# Fitting a Helical Minibinder to Ribosomal Protein L14

A binding site that mixes hydrophobic side chains with charges and exposed backbone poses a chemical problem: a partner must cover the oily surface without depriving polar groups of hydrogen bonds. Here the site lies on ribosomal protein L14 from an unclassified apicomplexan, and the partner is a 64-residue minibinder. All structures and binding effects described below are predicted by computation, not measured.

Target sequence: MAIIGTYFEVSDNTGAKKLLCLKNLSRKTTIIKVGDLIVGVVKVASTKGVVKKSDIVYAIVIRTKKSFRYNDGTIVRFKDNAVVLVDKKYIPLGTRIFGAVSKVIKIKQFYKLSSLATELV

Starting binder: SKIEEFAEEMGPASEGIVQVVILMNMVREMRERGEISEEQYEKLMRVLSILMEIAKKRQKEENQ

The binder has three helices. Helix 1 lies against the target's helical stretch from Q109 to E119, helix 2 crosses the target loop from Y90 to I97, and helix 3 reaches from target L120 to target R27. Each design is made from, and compared with, the current lead, initially the starting binder.

## Design 1: N25→A

The predicted effect of N25→A is strongly positive. In helix 2, asparagine touches target T95 and I97 and hydrogen-bonds to the backbone of target R96. Alanine gives up that bond, keeps both contacts and adds target P92, while binder V21, I22 and R28 also gain contacts. The smaller side chain probably lets the helix settle closer to the loop. This design becomes the current lead.

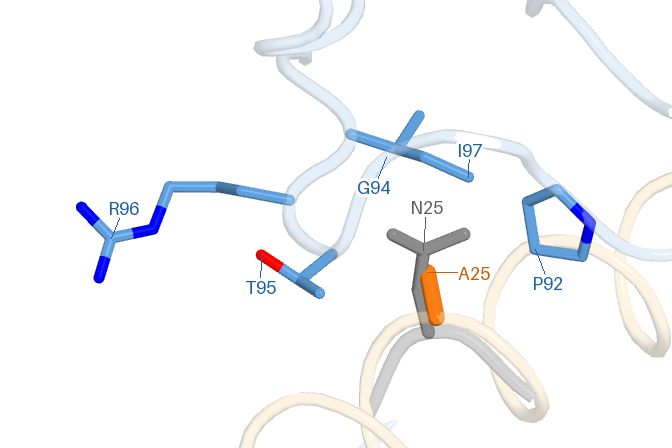
N25→A beside target P92 and G94 to I97, with the old side chain gray, the new one orange and target residues blue. These views use one predicted model apiece and draw its polar contacts as dashes; the text counts only contacts that most of the models share.

## Design 2: K2→R/F6→L

K2→R/F6→L is predicted to be harmless but no help. In helix 1, arginine preserves lysine's contact with target L116 and salt bridge to target E119. Leucine retains phenylalanine's contacts with target K112 and L116 but loses Q109 and L113. Conserving charge and hydrophobicity appears sufficient, and the lead is unchanged.

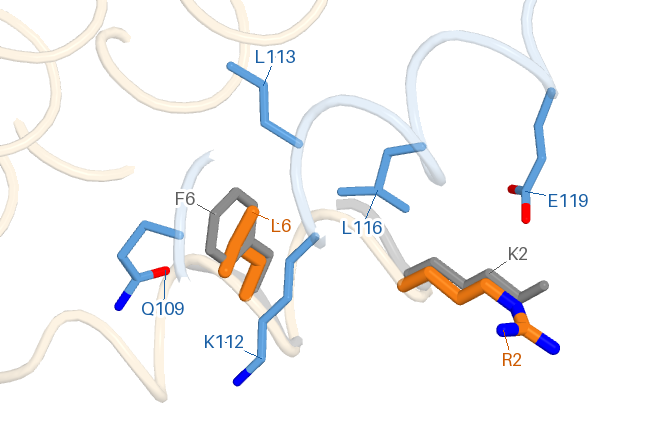
K2→R/F6→L with target Q109, K112, L113, L116 and E119.

## Design 3: M26→Q/R28→M

With M26→Q/R28→M in helix 2, the binder ranks higher. Glutamine meets target K106 and F110 just as methionine does. At position 28, arginine's hydrogen bonds to the backbone of target P92 and G94 give way to methionine packing against P92, with the T95 contact preserved. A flexible nonpolar chain may suit the proline ring, although neither mutation is tested alone. Both carry forward.

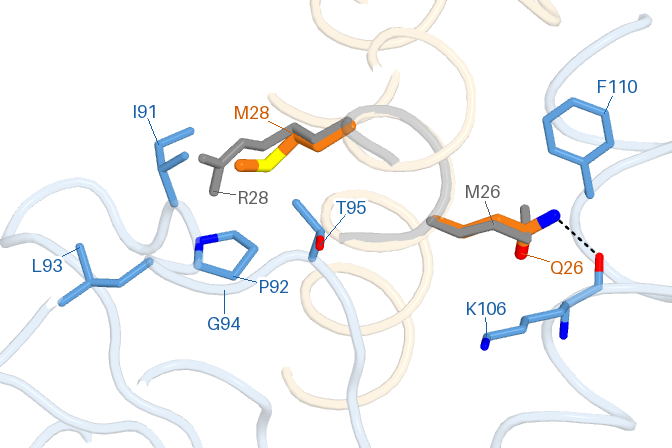
M26→Q/R28→M with target I91 to T95, K106 and F110.

## Design 4: V21→F/A25→V

V21→F/A25→V is predicted to bind far worse. Binder V21 touches target I60 and P92, and phenylalanine extends this to V84, V86 and I97. Valine at position 25 adds target R96, but binder I22 loses target I97 and S102. The combined bulk may prop helix 2 away from the surface, so the lead stands.

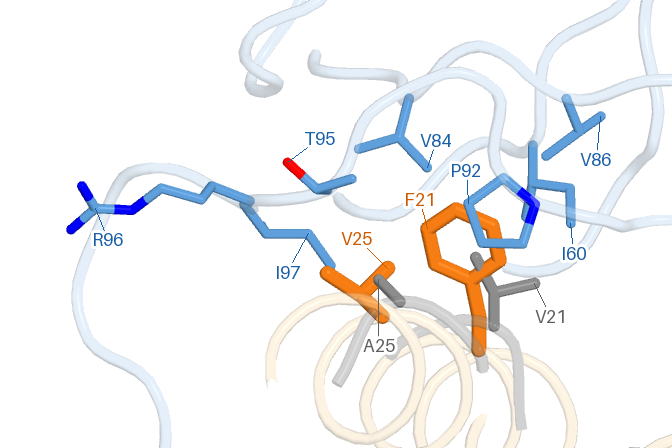
V21→F/A25→V among target I60, V84, V86, P92 and T95 to I97.

## Design 5: V21→L

The single mutation V21→L ranks lower. Like phenylalanine, leucine reaches target V84, V86 and I97, yet binder I17 loses target I60 and binder A25 loses target P92. A larger residue here seems to gain contacts at its neighbours' expense. Valine stays.

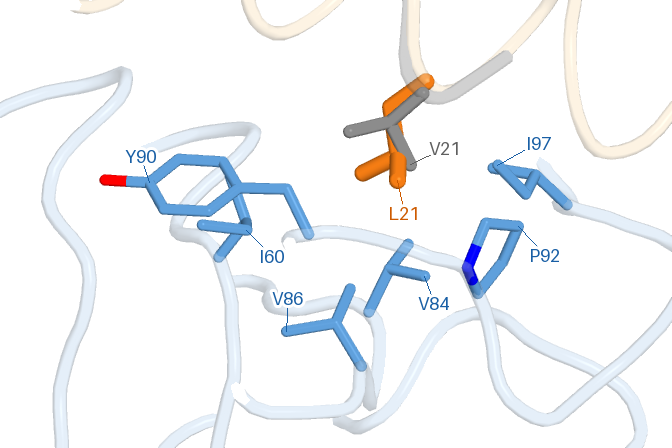
V21→L among target I60, V84, V86, Y90, P92 and I97.

## Design 6: A25→D

A25→D has a strongly negative predicted effect. Alanine nestles against target P92, T95 and I97, whereas the aspartate variant cannot be placed reliably on the target. A plausible cause is the cost of stripping water from a carboxylate in a tight, largely nonpolar space. Alanine is retained.

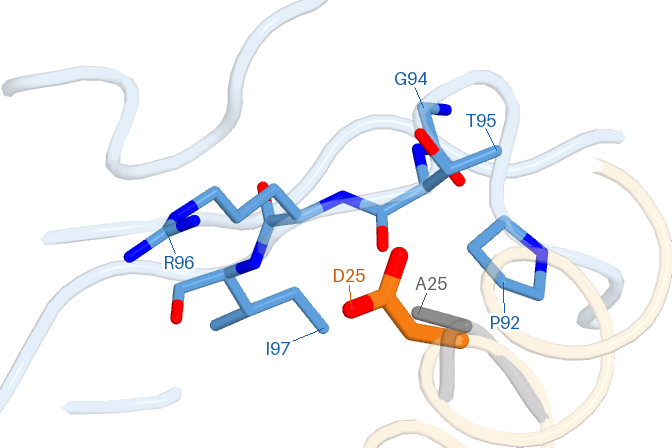
A25→D laid onto the earlier design's pose, beside target P92 and G94 to I97.

## Design 7: M28→W/L51→F/Q59→S

M28→W/L51→F/Q59→S ranks far worse. Tryptophan trades methionine's contact with target P92 for L93 and G94, keeping T95. In helix 3, phenylalanine reaches target L116 where leucine has no stable partner, while serine loses glutamine's hydrogen bonds to target D36 and the G35 backbone. The damage cannot be assigned to one mutation, and none is kept.

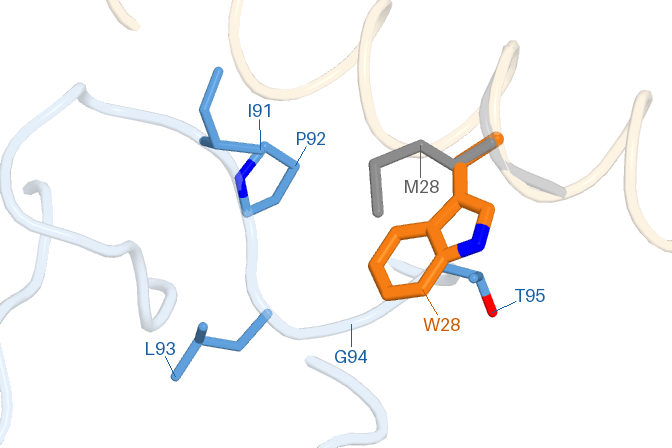
M28→W against target I91 to T95.

## Design 8: S14→K/K43→H

S14→K/K43→H is predicted to be harmful and is set aside. Position 14 in helix 2 touches target V34 either way. In helix 3, K43 only grazes target A117 and L120, while histidine contacts target S114 and hydrogen-bonds to its backbone. Losses in helix 1 may outweigh this gain: binder F6 leaves target Q109 and K112, and binder E9 loses its salt bridge to that lysine.

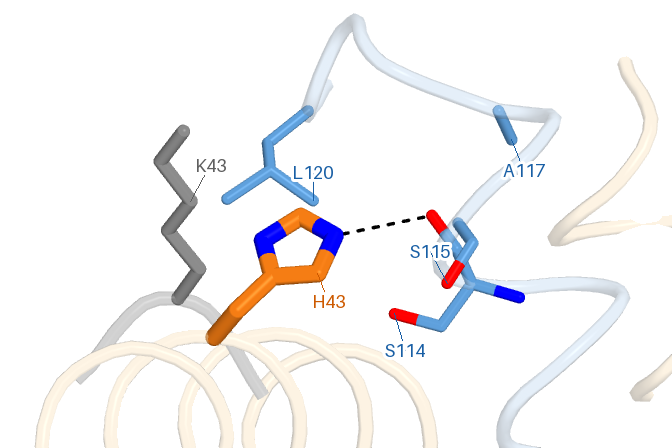
K43→H near target S114, S115, A117 and L120.

## Design 9: M52→Y/N63→Y

The helix 3 pair M52→Y/N63→Y ranks far lower. In the current lead, M52 rests on target Y90, and N63 hydrogen-bonds to target R27 and the S26 backbone. The variant has no dependable binding arrangement, so its contacts cannot show which tyrosine is responsible. Both are dropped.

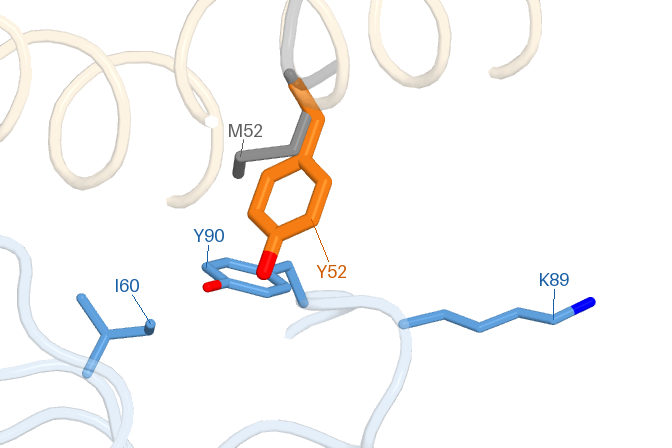
M52→Y laid onto the earlier design's pose, near target I60, K89 and Y90.

## Design 10: M52→Y

Alone, M52→Y is predicted to bind far worse. Again no reliable complex emerges, so this mutation suffices for a large loss, and the effect of N63→Y remains unknown. Flexible methionine probably fits against target Y90 in a way that a rigid ring cannot. The lead keeps M52.

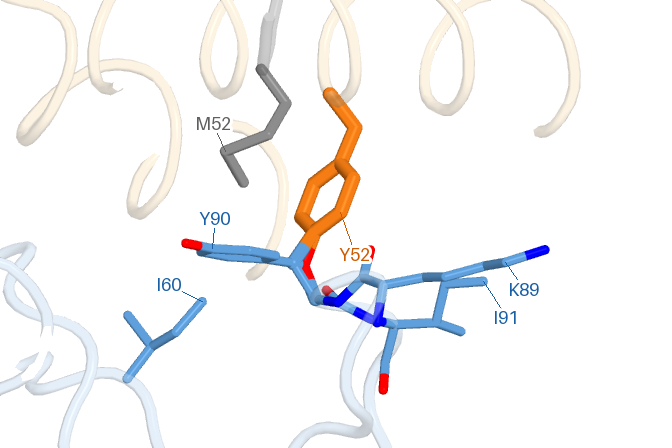
M52→Y with target I60, K89, Y90 and I91.

## Design 11: I22→T/M28→A/E29→S

The predicted effect of I22→T/M28→A/E29→S is negative. Isoleucine touches target I97, S102 and I105, of which threonine keeps only I105. Alanine loses target P92 and scarcely reaches T95, although serine contacts T95 more firmly than glutamate does. Binder L23 and Q26 also lose contacts. Helix 2 has probably surrendered too much nonpolar surface, and the lead is unchanged.

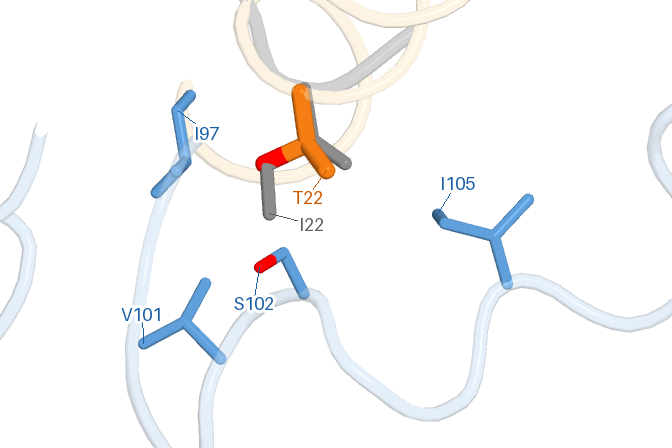
I22→T beside target I97, V101, S102 and I105.

## Design 12: Q59→T

Q59→T ranks worse than the current lead. Glutamine's hydrogen bonds to target G35 and D36 disappear without replacement, as does the bond from binder N63 to the target S26 backbone. Threonine, like serine earlier, is polar but apparently too short to span the gap. Glutamine stays.

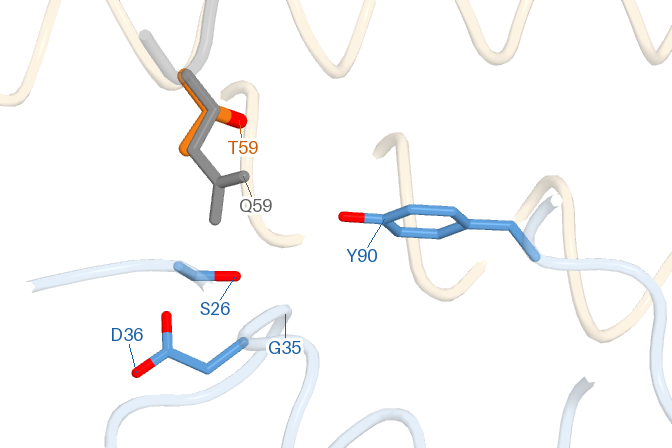
Q59→T with target S26, G35, D36 and Y90.

## Design 13: Q26→L/E29→R/L48→P

Q26→L/E29→R/L48→P is predicted to bind worse. Leucine keeps target F110 but loses K106. Arginine lies against target T95 and R96, which glutamate only brushes, bringing two positive charges together. Proline preserves the contact with target L113 but removes a backbone hydrogen-bond donor within helix 3. Repulsion and helix strain are both plausible causes, and none of these mutations is adopted.

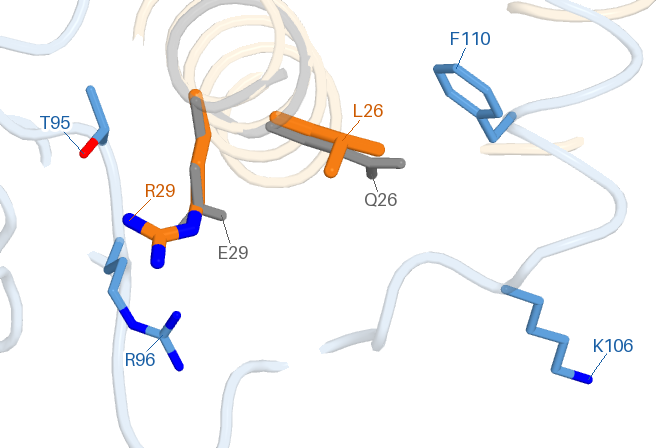
Q26→L/E29→R with target T95, R96, K106 and F110.

## Design 14: E32→K/E39→R/L44→M

E32→K/E39→R/L44→M is predicted to be helpful. Position 32 loses a marginal contact with target T95, and position 39 has no lasting partner before or after. In helix 3, L44 touches target L113 and A117, whereas methionine spans target F110, L113 and S114.

Binder E29 gains a hydrogen bond to target T95, and binder K43 settles onto target A117 and L120, though binder K2 and I22 shed contacts. Better packing may explain the gain, but the charge reversals could also contribute. All three mutations enter the current lead.

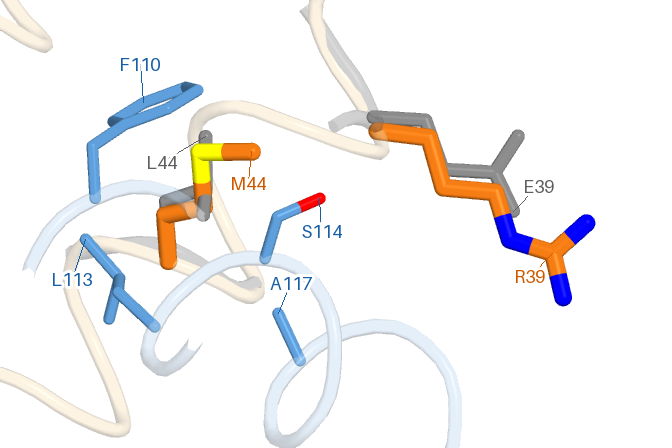
E39→R/L44→M with target F110, L113, S114 and A117.

## Design 15: F6→V/E9→D/L23→F

With F6→V/E9→D/L23→F, the binder ranks lower. Valine loses target Q109 and L113, as leucine does without penalty in design 2. Aspartate keeps the salt bridge to target K112 and adds a backbone hydrogen bond to target Q109. Phenylalanine at position 23 adds target I105 and L113 to Q109 and F110, but binder Q19 loses its hydrogen bond to target Q109. Crowding there is one possible cause. The lead stands.

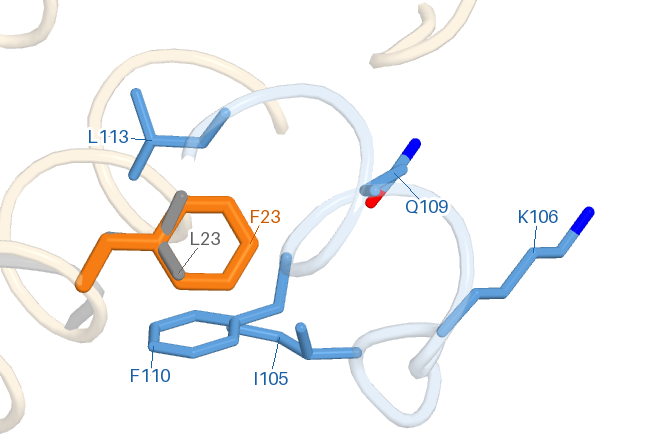
L23→F among target I105, K106, Q109, F110 and L113.

## Design 16: E29→N/Q40→M/K56→V

The predicted effect of E29→N/Q40→M/K56→V is roughly neutral. Asparagine still touches target T95 but lacks glutamate's hydrogen bond to it and salt bridge to target R96. Position 40, previously unengaged, now skims target A117 and T118, and valine takes over lysine's contact with target Y90. The lost bonds are either dispensable or offset, perhaps by a new one from binder Q59 to target S26. The lead is unchanged.

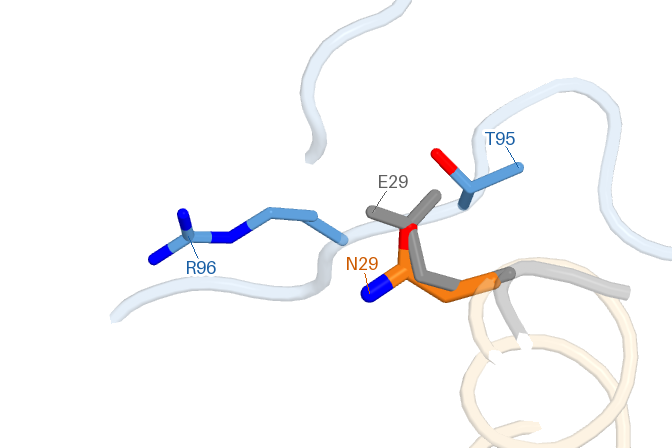
E29→N beside target T95 and R96.

## The resulting binder: N25→A/M26→Q/R28→M/E32→K/E39→R/L44→M

Design 14 is the best overall, combining its own mutations with those of designs 1 and 3. It ranks far higher than the starting binder, and its interface is predicted with confidence.

Final sequence: SKIEEFAEEMGPASEGIVQVVILMAQVMEMRKRGEISERQYEKMMRVLSILMEIAKKRQKEENQ

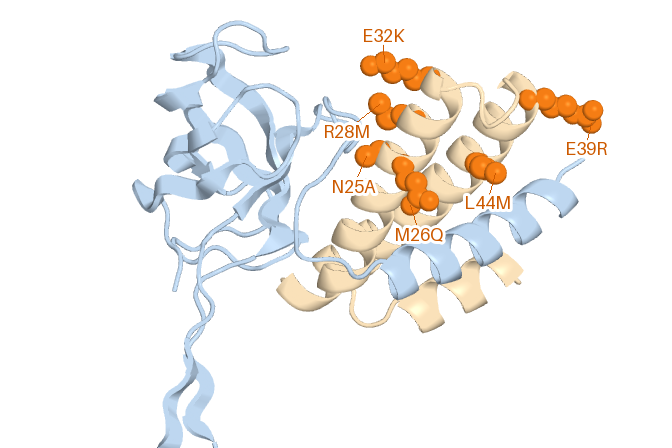
The whole final complex, with the target pale blue, the binder pale orange and side chains that differ from the start as orange spheres.

## What this target wants from a binder

The predictions favor a close fit between helix 2 and the target surface around P92, T95 and I97. That means alanine at binder position 25, the clearest single gain, and compact valine at 21. Nonpolar I22 and M28 appear to complete the binder's fit, although that evidence comes from combined mutations.

Along the target's helical stretch, the favored binder presents hydrophobic F6, L23, M44, V47 and L48, flanked by salt bridges from its K2 and E9. Farther along helix 3, the predictions prefer flexible methionine at 52 against target Y90, and glutamine at 59, long enough to reach target G35 and D36.

In the binder, they disfavor extra bulk at 21, aspartate or asparagine at 25, tyrosine at 52 and short side chains at 59. Positive charge at 29 and proline within helix 3 are less certain hazards. Added contacts alone do not ensure better predicted binding, especially when neighbouring residues lose theirs.